# Side-chain swaps in an antibody against a Sphingomonas 2-oxoglutarate dehydrogenase E1 component

The starting design is an antibody Fv that sits across helices and an adjoining loop of its target, the Sphingomonas 2-oxoglutarate dehydrogenase E1 component (possibly just one domain of it). All structures and binding effects here are computed, not measured, and may be mistaken.

Target: MKLVDYLEAHSLTHEQFAGILGCSQPTVTRFVHGIRRPSRFLMRRIAEATGGVVTPNDFLDESPPPFQDPPRRHRRTAPGMATA

Starting design: VH: EVQLQESGPSLVKPSQTLSLTCSVTGDSVTSGSSSWIRKFPGNKLEYMGYIYSDGYIYYHPSLKSRISITRDTSKNQHYLQLSSVTTEDTATYYCANNFTGYWGEGTLVTVSA VL: DIVLTQSPATLSVTPGDSVSLSCRASQSIGLLLHWYQQKSHESPRLLIKYASILQSGIPSRFSGSGSGTDFTLSINSVETEDFGMYFCQQSLDESRTFGGGTKLEIK

The predicted pose of the binder on its target:
Amino acid sequence: MKLVDYLEAHSLTHEQFAGILGCSQPTVTRFVHGIRRPSRFLMRRIAEATGGVVTPNDFLDESPPPFQDPPRRHRRTAPGMATA
Amino acid sequence: EVQLQESGPSLVKPSQTLSLTCSVTGDSVTSGSSSWIRKFPGNKLEYMGYIYSDGYIYYHPSLKSRISITRDTSKNQHYLQLSSVTTEDTATYYCANNFTGYWGEGTLVTVSA
Amino acid sequence: DIVLTQSPATLSVTPGDSVSLSCRASQSIGLLLHWYQQKSHESPRLLIKYASILQSGIPSRFSGSGSGTDFTLSINSVETEDFGMYFCQQSLDESRTFGGGTKLEIK
Repeated sequence: MKLVDYLEAHSLTHEQFAGILGCSQPTVTRFVHGIRRPSRFLMRRIAEATGGVVTPNDFLDESPPPFQDPPRRHRRTAPGMATA
Repeated sequence: EVQLQESGPSLVKPSQTLSLTCSVTGDSVTSGSSSWIRKFPGNKLEYMGYIYSDGYIYYHPSLKSRISITRDTSKNQHYLQLSSVTTEDTATYYCANNFTGYWGEGTLVTVSA
Repeated sequence: DIVLTQSPATLSVTPGDSVSLSCRASQSIGLLLHWYQQKSHESPRLLIKYASILQSGIPSRFSGSGSGTDFTLSINSVETEDFGMYFCQQSLDESRTFGGGTKLEIK
């Protein structure tokens, strides 16, 4: 089952589920929208938290868009657009 | 129906190795997390360790030098070995699945000369 | 080393009473606390996962609340089948420590 479908079926907010995982609410939002794939540790915790209903395979086809390194003008170390 | 059942000797002598088997029916030992817990006289529970579906293993630090948790996917079983036992290892031993929260019936193991 | 302290150690009640069992953690564990019931000669049964999520097949008279360090299992109108041991367990770290338990017994 996809994570978003699990959260809806159990009436769980992203913030509530973040508390269950021990991570930030924005991190859960990124998992739901496919922007970030959970680490191996968080995937195990998600599987345990959902009783095995949400599995690592439920994240395979939600890879985030490829991140392109910005030109060497700046990066996340600057408040605007940044470079690698 | 998922069922877990512990098996092994009920009496072990000090300094020997305690070996227990958890047999799982109705599910695969690789579909979740297989864990061992023991309950001492006086109702104290101790989480001993687990083996995860991806092969990751955790052992409680107090047991790390004496404990081994393994599995056999072809027999749908996982195993506990605890070496160099003493009378303080007398307990009821349970296997469990961390995903479902299901526990086996437990098996009492007495360590006595 | 996350220590869970359950109180009271023993709680004597009459069927029909409502009760609350306390579990306190030595550090914040967020919502990563679970409640088990163990009756005599039975295996432990998971009642509540992640502080407040009631498990399938568990009667609605059971509920859980709390976060951080202070957690409560509530039983509204205790039934005779509810007597036994109750344990809390944390899953913030891999030691997955249990509390010392509360014995719920008939007065």

Numbering is sequential along each chain. H: and L: mark the antibody's heavy and light chains, and target residues have no prefix.

In CDR-H2, H:Y52, H:D54 and H:Y56 surround R44, with H:D54 forming a salt bridge. H:F99 of CDR-H3 lies where a target helix runs into a loop. The light chain covers G19, I20 and A49, hydrogen-bonds to R45 through its CDR-L3 backbone, and pairs L:R96 with E48. Each round applies swaps to the template, the best design so far, and is judged against it.

## Round 1: H:F99M/L:Y50L

Both swaps replace aromatic rings: H:F99 rests against A47, E48, G51 and G52, and L:Y50 of CDR-L2 against I20 and A49. Predicted binding is weaker, and the variant cannot be placed reliably on the target. Methionine and leucine keep the hydrophobic character but give up a flat face, which may matter at either site.

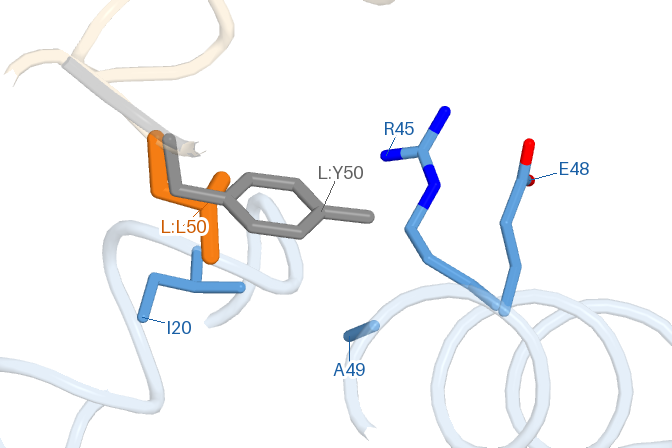
L:Y50L near I20, R45, E48 and A49, overlaid on the template's pose, with the old side chain gray, the new one orange and target residues blue. These views use one predicted model apiece and draw its polar contacts as dashes; the text counts only contacts that most of the models share.

## Round 2: H:Y52M/H:N98G

H:Y52 lies along R44 and hydrogen-bonds to its backbone, while H:N98 only grazes E48. The pair weakens predicted binding and leaves the pose uncertain. Methionine lacks the ring and hydroxyl, and glycine may loosen CDR-H3, so either could be responsible.

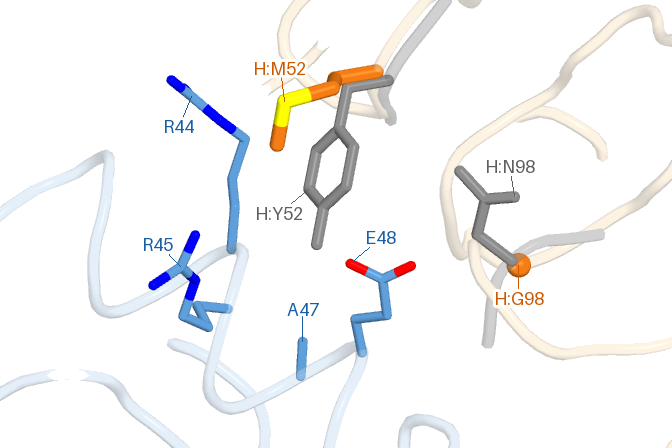
H:Y52M/H:N98G overlaid on the template's pose, with R44, R45, A47 and E48.

## Round 3: L:L31F/L:Y50R

L:L31 of CDR-L1 touches G19, next to the I20 and A49 patch under L:Y50. Again predicted binding is weaker, with no dependable pose. Phenylalanine may crowd the helix, or arginine may suit the nonpolar patch poorly, especially with R45 nearby.

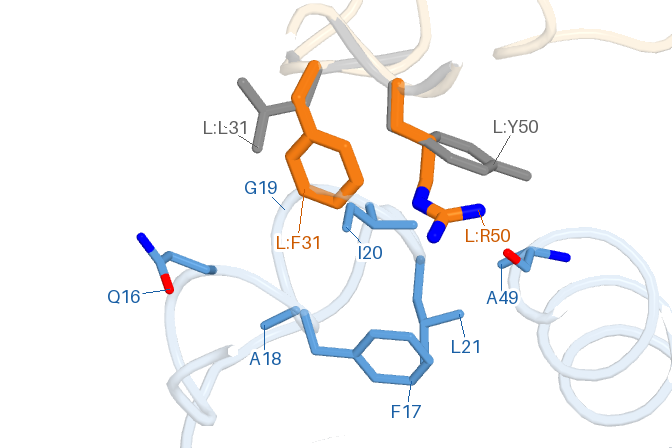
L:L31F/L:Y50R overlaid on the template's pose, with Q16 through L21 and A49.

## Round 4: L:R96P

This swap acts alone on the arginine that forms a salt bridge with E48. Predicted binding weakens, and the model settles on no clear arrangement. Losing the charge pair is the likely cause, although proline could also distort CDR-L3.

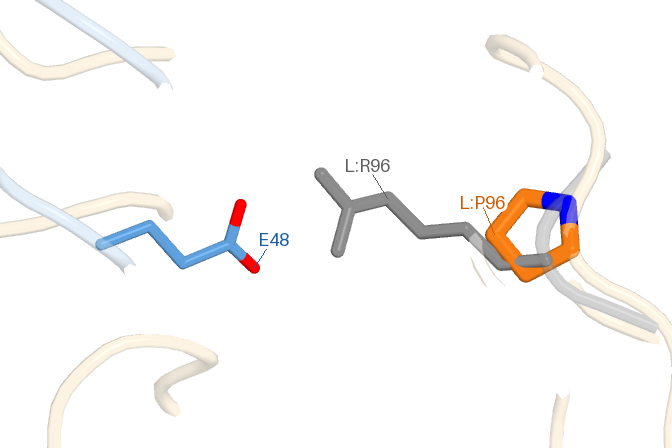
L:R96P overlaid on the template's pose, with E48.

## Round 5: H:F99W

The ring over A47, E48, G51 and G52 grows from phenylalanine to tryptophan. Predicted binding is stronger, and H:F99W enters the template.

The pose shifts, but H:W99 covers the same residues. Alanine and glycine leave the target's backbone exposed, and a broad, rigid ring probably covers such a surface better than a smaller ring or the flexible methionine of round 1.

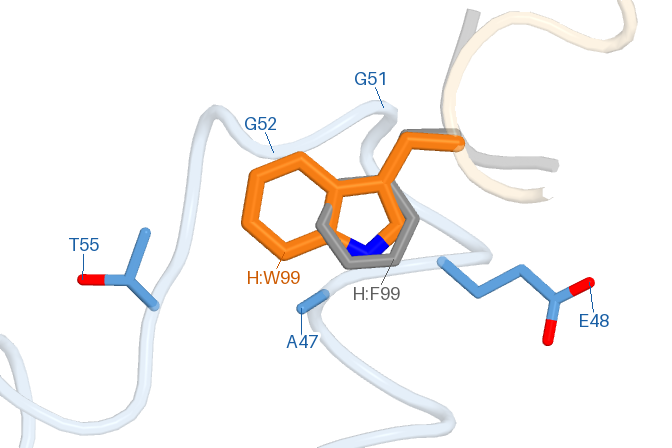
H:F99W with A47, E48, G51, G52 and T55.

## Round 6: L:K49A/L:L92M

The framework residue L:K49, which began with a hydrogen bond to the E48 backbone, now just brushes E48 and A49. L:L92 bonds to R45 through its own backbone. With both swapped, predicted binding is weaker and the placement is unreliable. Methionine could make the same backbone bond, so the lysine may matter more than its light contact suggests, but the swaps are not separated.

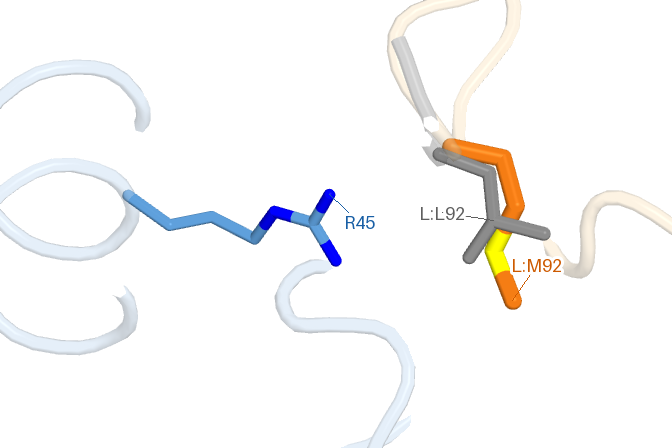
L:L92M with R45.

## Round 7: L:L31V/L:S91F

L:L31 leans on G19, and the backbone of L:S91 hydrogen-bonds to R45. The result is weaker predicted binding, without a trustworthy pose. Valine may fall short of the helix, or phenylalanine may be too bulky for the serine's place.

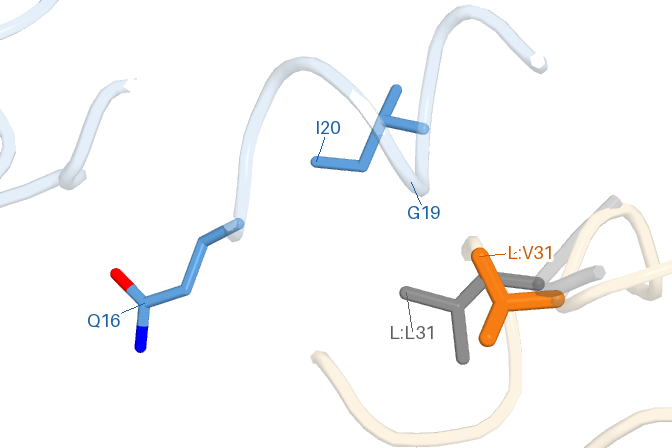
L:L31V with Q16, G19 and I20.

## Round 8: L:L92V/L:R96S

Both positions are in CDR-L3, where L:L92 holds R45 by a backbone bond and L:R96 pairs with E48. Predicted binding is much weaker, and no convincing pose emerges. As in round 4, E48 loses its partner, this time without a proline, which suggests that the charge itself matters. The branched valine may add to the cost.

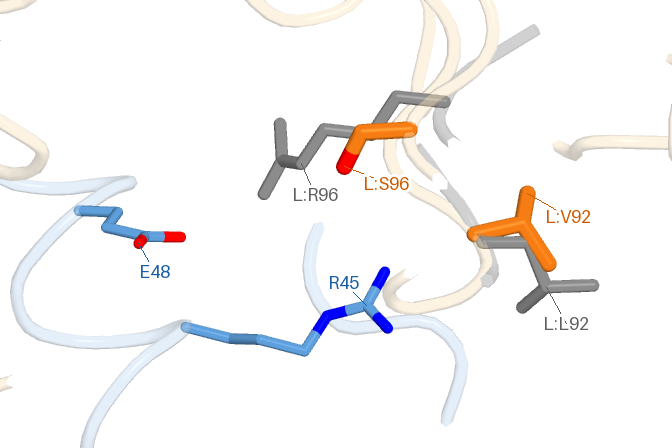
L:L92V/L:R96S with R45 and E48.

## Round 9: H:S31R/L:L32P

H:S31 of CDR-H1 has no lasting contact with the target. L:L32, originally against I20, now rests on R45. Together the swaps give stronger predicted binding, and both are carried forward.

H:R31 only skims G52, and L:P32 lightly meets G19, I20 and R45. These faint contacts do not explain the gain. Proline may help set the shape of CDR-L1, but neither swap is tested alone.

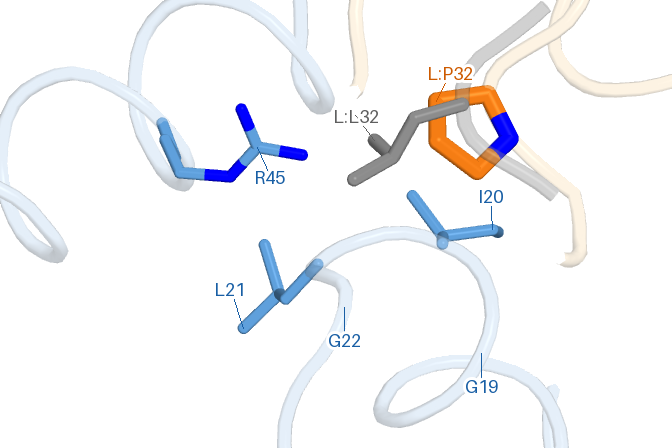
L:L32P with G19, I20, L21, G22 and R45.

## Round 10: L:Y50N/L:S91R

L:Y50 still covers I20 and A49, and L:S91 keeps its backbone bond to R45. This combination makes predicted binding much weaker and the pose doubtful. Asparagine offers little to a nonpolar patch, and the arginine brings bulk and like charge toward R45. Either could upset the fit.

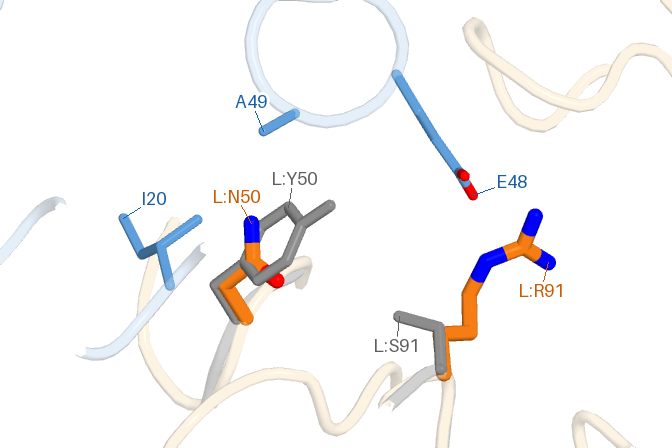
L:Y50N/L:S91R overlaid on the template's pose, with I20, E48 and A49.

## Round 11: H:Y56D/L:G30R

H:Y56 lies against R44, while L:G30 of CDR-L1 makes no consistent contact. Predicted binding comes out stronger, and the template takes both swaps.

In a shifted pose, H:D56 stays against R44 and forms salt bridges with both R40 and R44. L:R30 hydrogen-bonds to the backbone of C23, in a target loop. Elsewhere, H:D54 now touches R40 and H:N98 hydrogen-bonds to E48. A second carboxylate plausibly suits the neighboring arginines, and the long side chain of L:R30 extends the interface, so both may contribute.

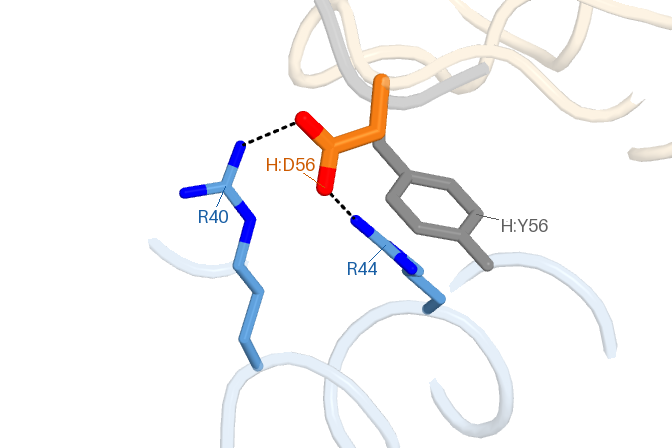
H:Y56D with R40 and R44.

## Round 12: H:S34R/L:L92K

H:S34 of CDR-H1 makes no regular contact with the target, and L:L92 meets R45 through its backbone. The swaps strengthen predicted binding and both are kept.

H:R34 has no regular contact either, and L:K92 preserves the backbone bond, which needs no particular side chain. Meanwhile H:N98 lets go of E48, and H:W99 loses a contact it had made with T55. Nothing in these contacts accounts for the improvement.

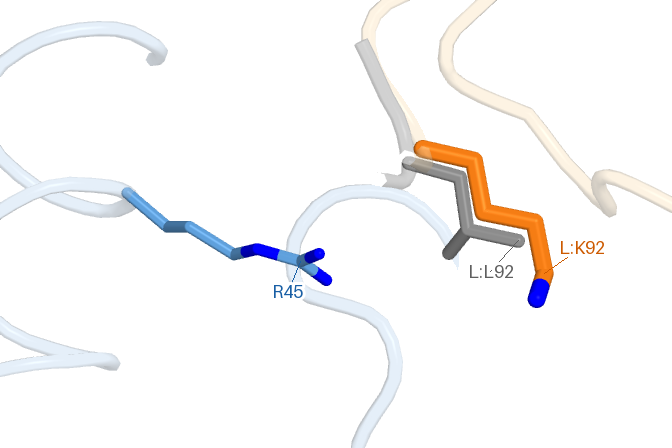
L:L92K with R45.

## Round 13: H:D56R

A single swap reverses the charge of the aspartate that bridges R40 and R44. Predicted binding becomes much weaker.

H:R56 still lies against R44, but now puts positive charge beside positive charge. New hydrogen bonds, from H:R31 to the G52 backbone and from the L:S91 backbone to R45 (a bond that had lapsed), do not compensate. Lost salt bridges and added repulsion are the likely reason.

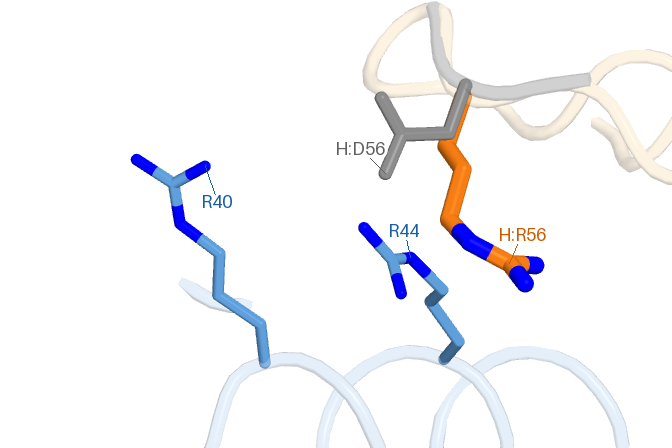
H:D56R with R40 and R44.

## Round 14: L:L31N/L:Y50E

L:L31 now contacts both G19 and I20, and L:Y50 covers I20 and A49. Making both polar gives much weaker predicted binding.

The new residues do find partners: L:N31 hydrogen-bonds to the G19 backbone, L:E50 forms a salt bridge with R45, and both touch I20. But the pose moves. L:R30 loses C23, H:W99 trades G51 for T55, and L:K49 switches its backbone partner from A49 to E48. The polar bonds probably cannot repay the loss of hydrophobic cover around I20.

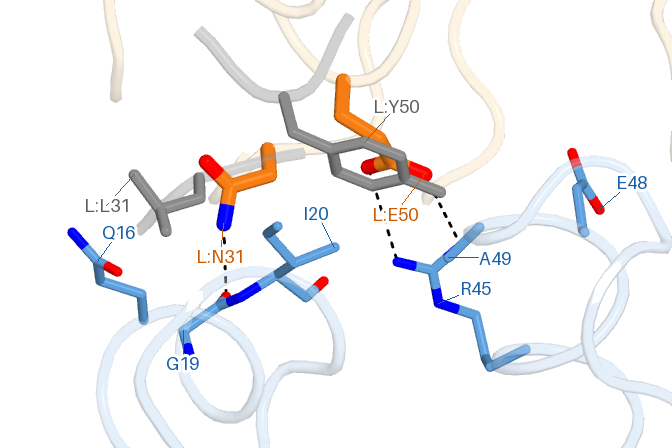
L:L31N/L:Y50E with Q16, G19, I20, R45, E48 and A49.

## Round 15: H:D56N/L:S91L

H:D56 pairs with R40 and R44, whereas L:S91 has only glancing contact with R45 and E48. Predicted binding is much weaker for this variant.

H:N56 forms no salt bridges and hardly reaches R44, and L:L91 stays as marginal as the serine. H:Y52 recovers its earlier bond to the R44 backbone. Asparagine is nearly the shape of aspartate, which points to the missing charge, though the leucine may share the blame.

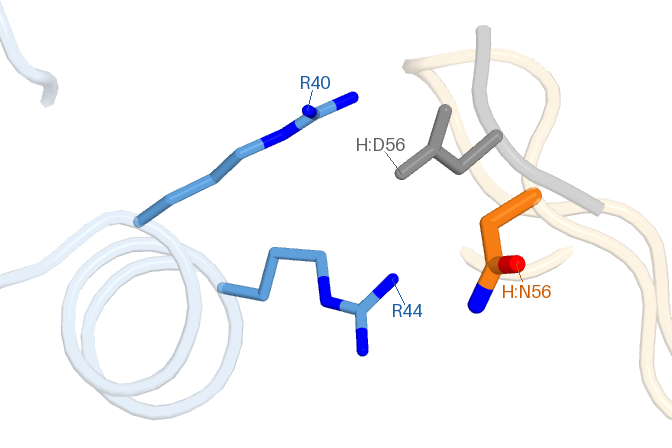
H:D56N with R40 and R44.

## Round 16: H:R34S/H:D56Y

Two positions return to their starting residues: H:R34, which has no stable target contact, and H:D56, which bridges R40 and R44. The reversal leaves predicted binding weaker, so the template stands.

H:S34 stays clear of the target, and H:Y56 rests on R44 with no charge to offer. H:N98 regains contact with E48, but H:D54 loses its salt bridge to R40. This fits the other variants at H:56 in favoring an acid, although H:R34S may also play a part.

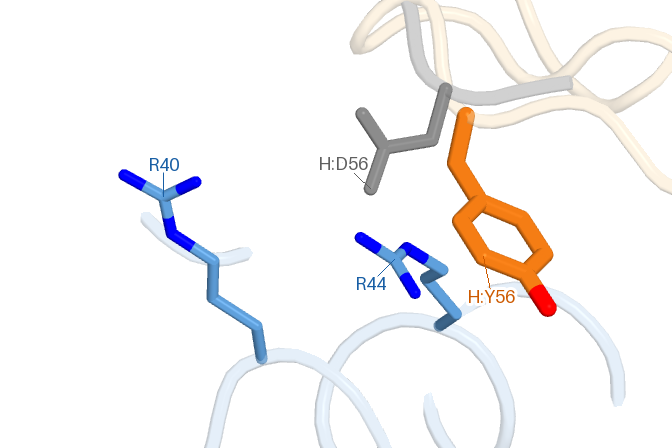
H:D56Y with R40 and R44.

## The best design

The round 12 template is the best overall, carrying H:S31R/H:S34R/H:Y56D/H:F99W/L:G30R/L:L32P/L:L92K. Its predicted binding is much stronger than that of the starting design, and its interface is modelled with confidence.

Final design: VH: EVQLQESGPSLVKPSQTLSLTCSVTGDSVTRGSRSWIRKFPGNKLEYMGYIYSDGDIYYHPSLKSRISITRDTSKNQHYLQLSSVTTEDTATYYCANNWTGYWGEGTLVTVSA VL: DIVLTQSPATLSVTPGDSVSLSCRASQSIRLPLHWYQQKSHESPRLLIKYASILQSGIPSRFSGSGSGTDFTLSINSVETEDFGMYFCQQSKDESRTFGGGTKLEIK

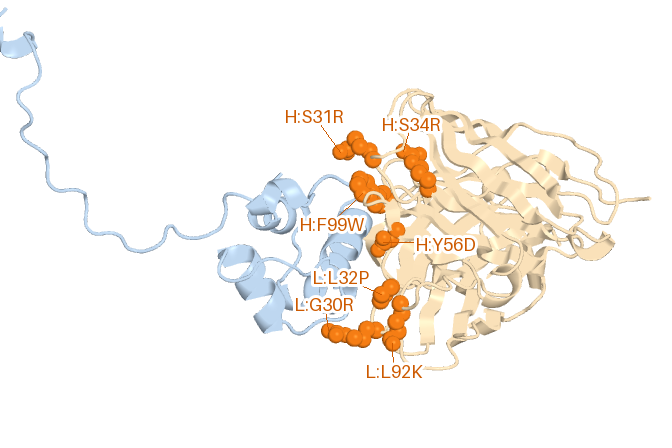
The final complex, with the target pale blue, the binder pale orange and side chains that differ from the start as orange spheres.

## What this target wants

The predictions favor complementary charge along the helix that bears R40, R44 and E48. The arginines take acids at H:54 and H:56, with H:Y52 lying alongside R44, while E48 takes arginine at L:96. A broad aromatic at H:99, tryptophan being the best tried, suits the surface of A47, E48, G51 and G52.

Around G19, I20 and A49, the predictions favor the hydrophobic cover of L:L31 and L:Y50. Every variant that changed either fared worse, though each carried a second swap. L:R30 and L:K49 add hydrogen bonds to the backbones of C23 and A49, and the backbone at L:92 holds R45. H:R31, H:R34, L:P32 and the side chain of L:K92 arrived in successful pairs, but their individual worth is unknown.

The predictions argue most directly against positive charge at H:56 and against removing L:R96. They also discourage neutral residues at H:56 and, on evidence from paired swaps only, bulky side chains at L:91 and polar replacements around I20, even ones that form new bonds.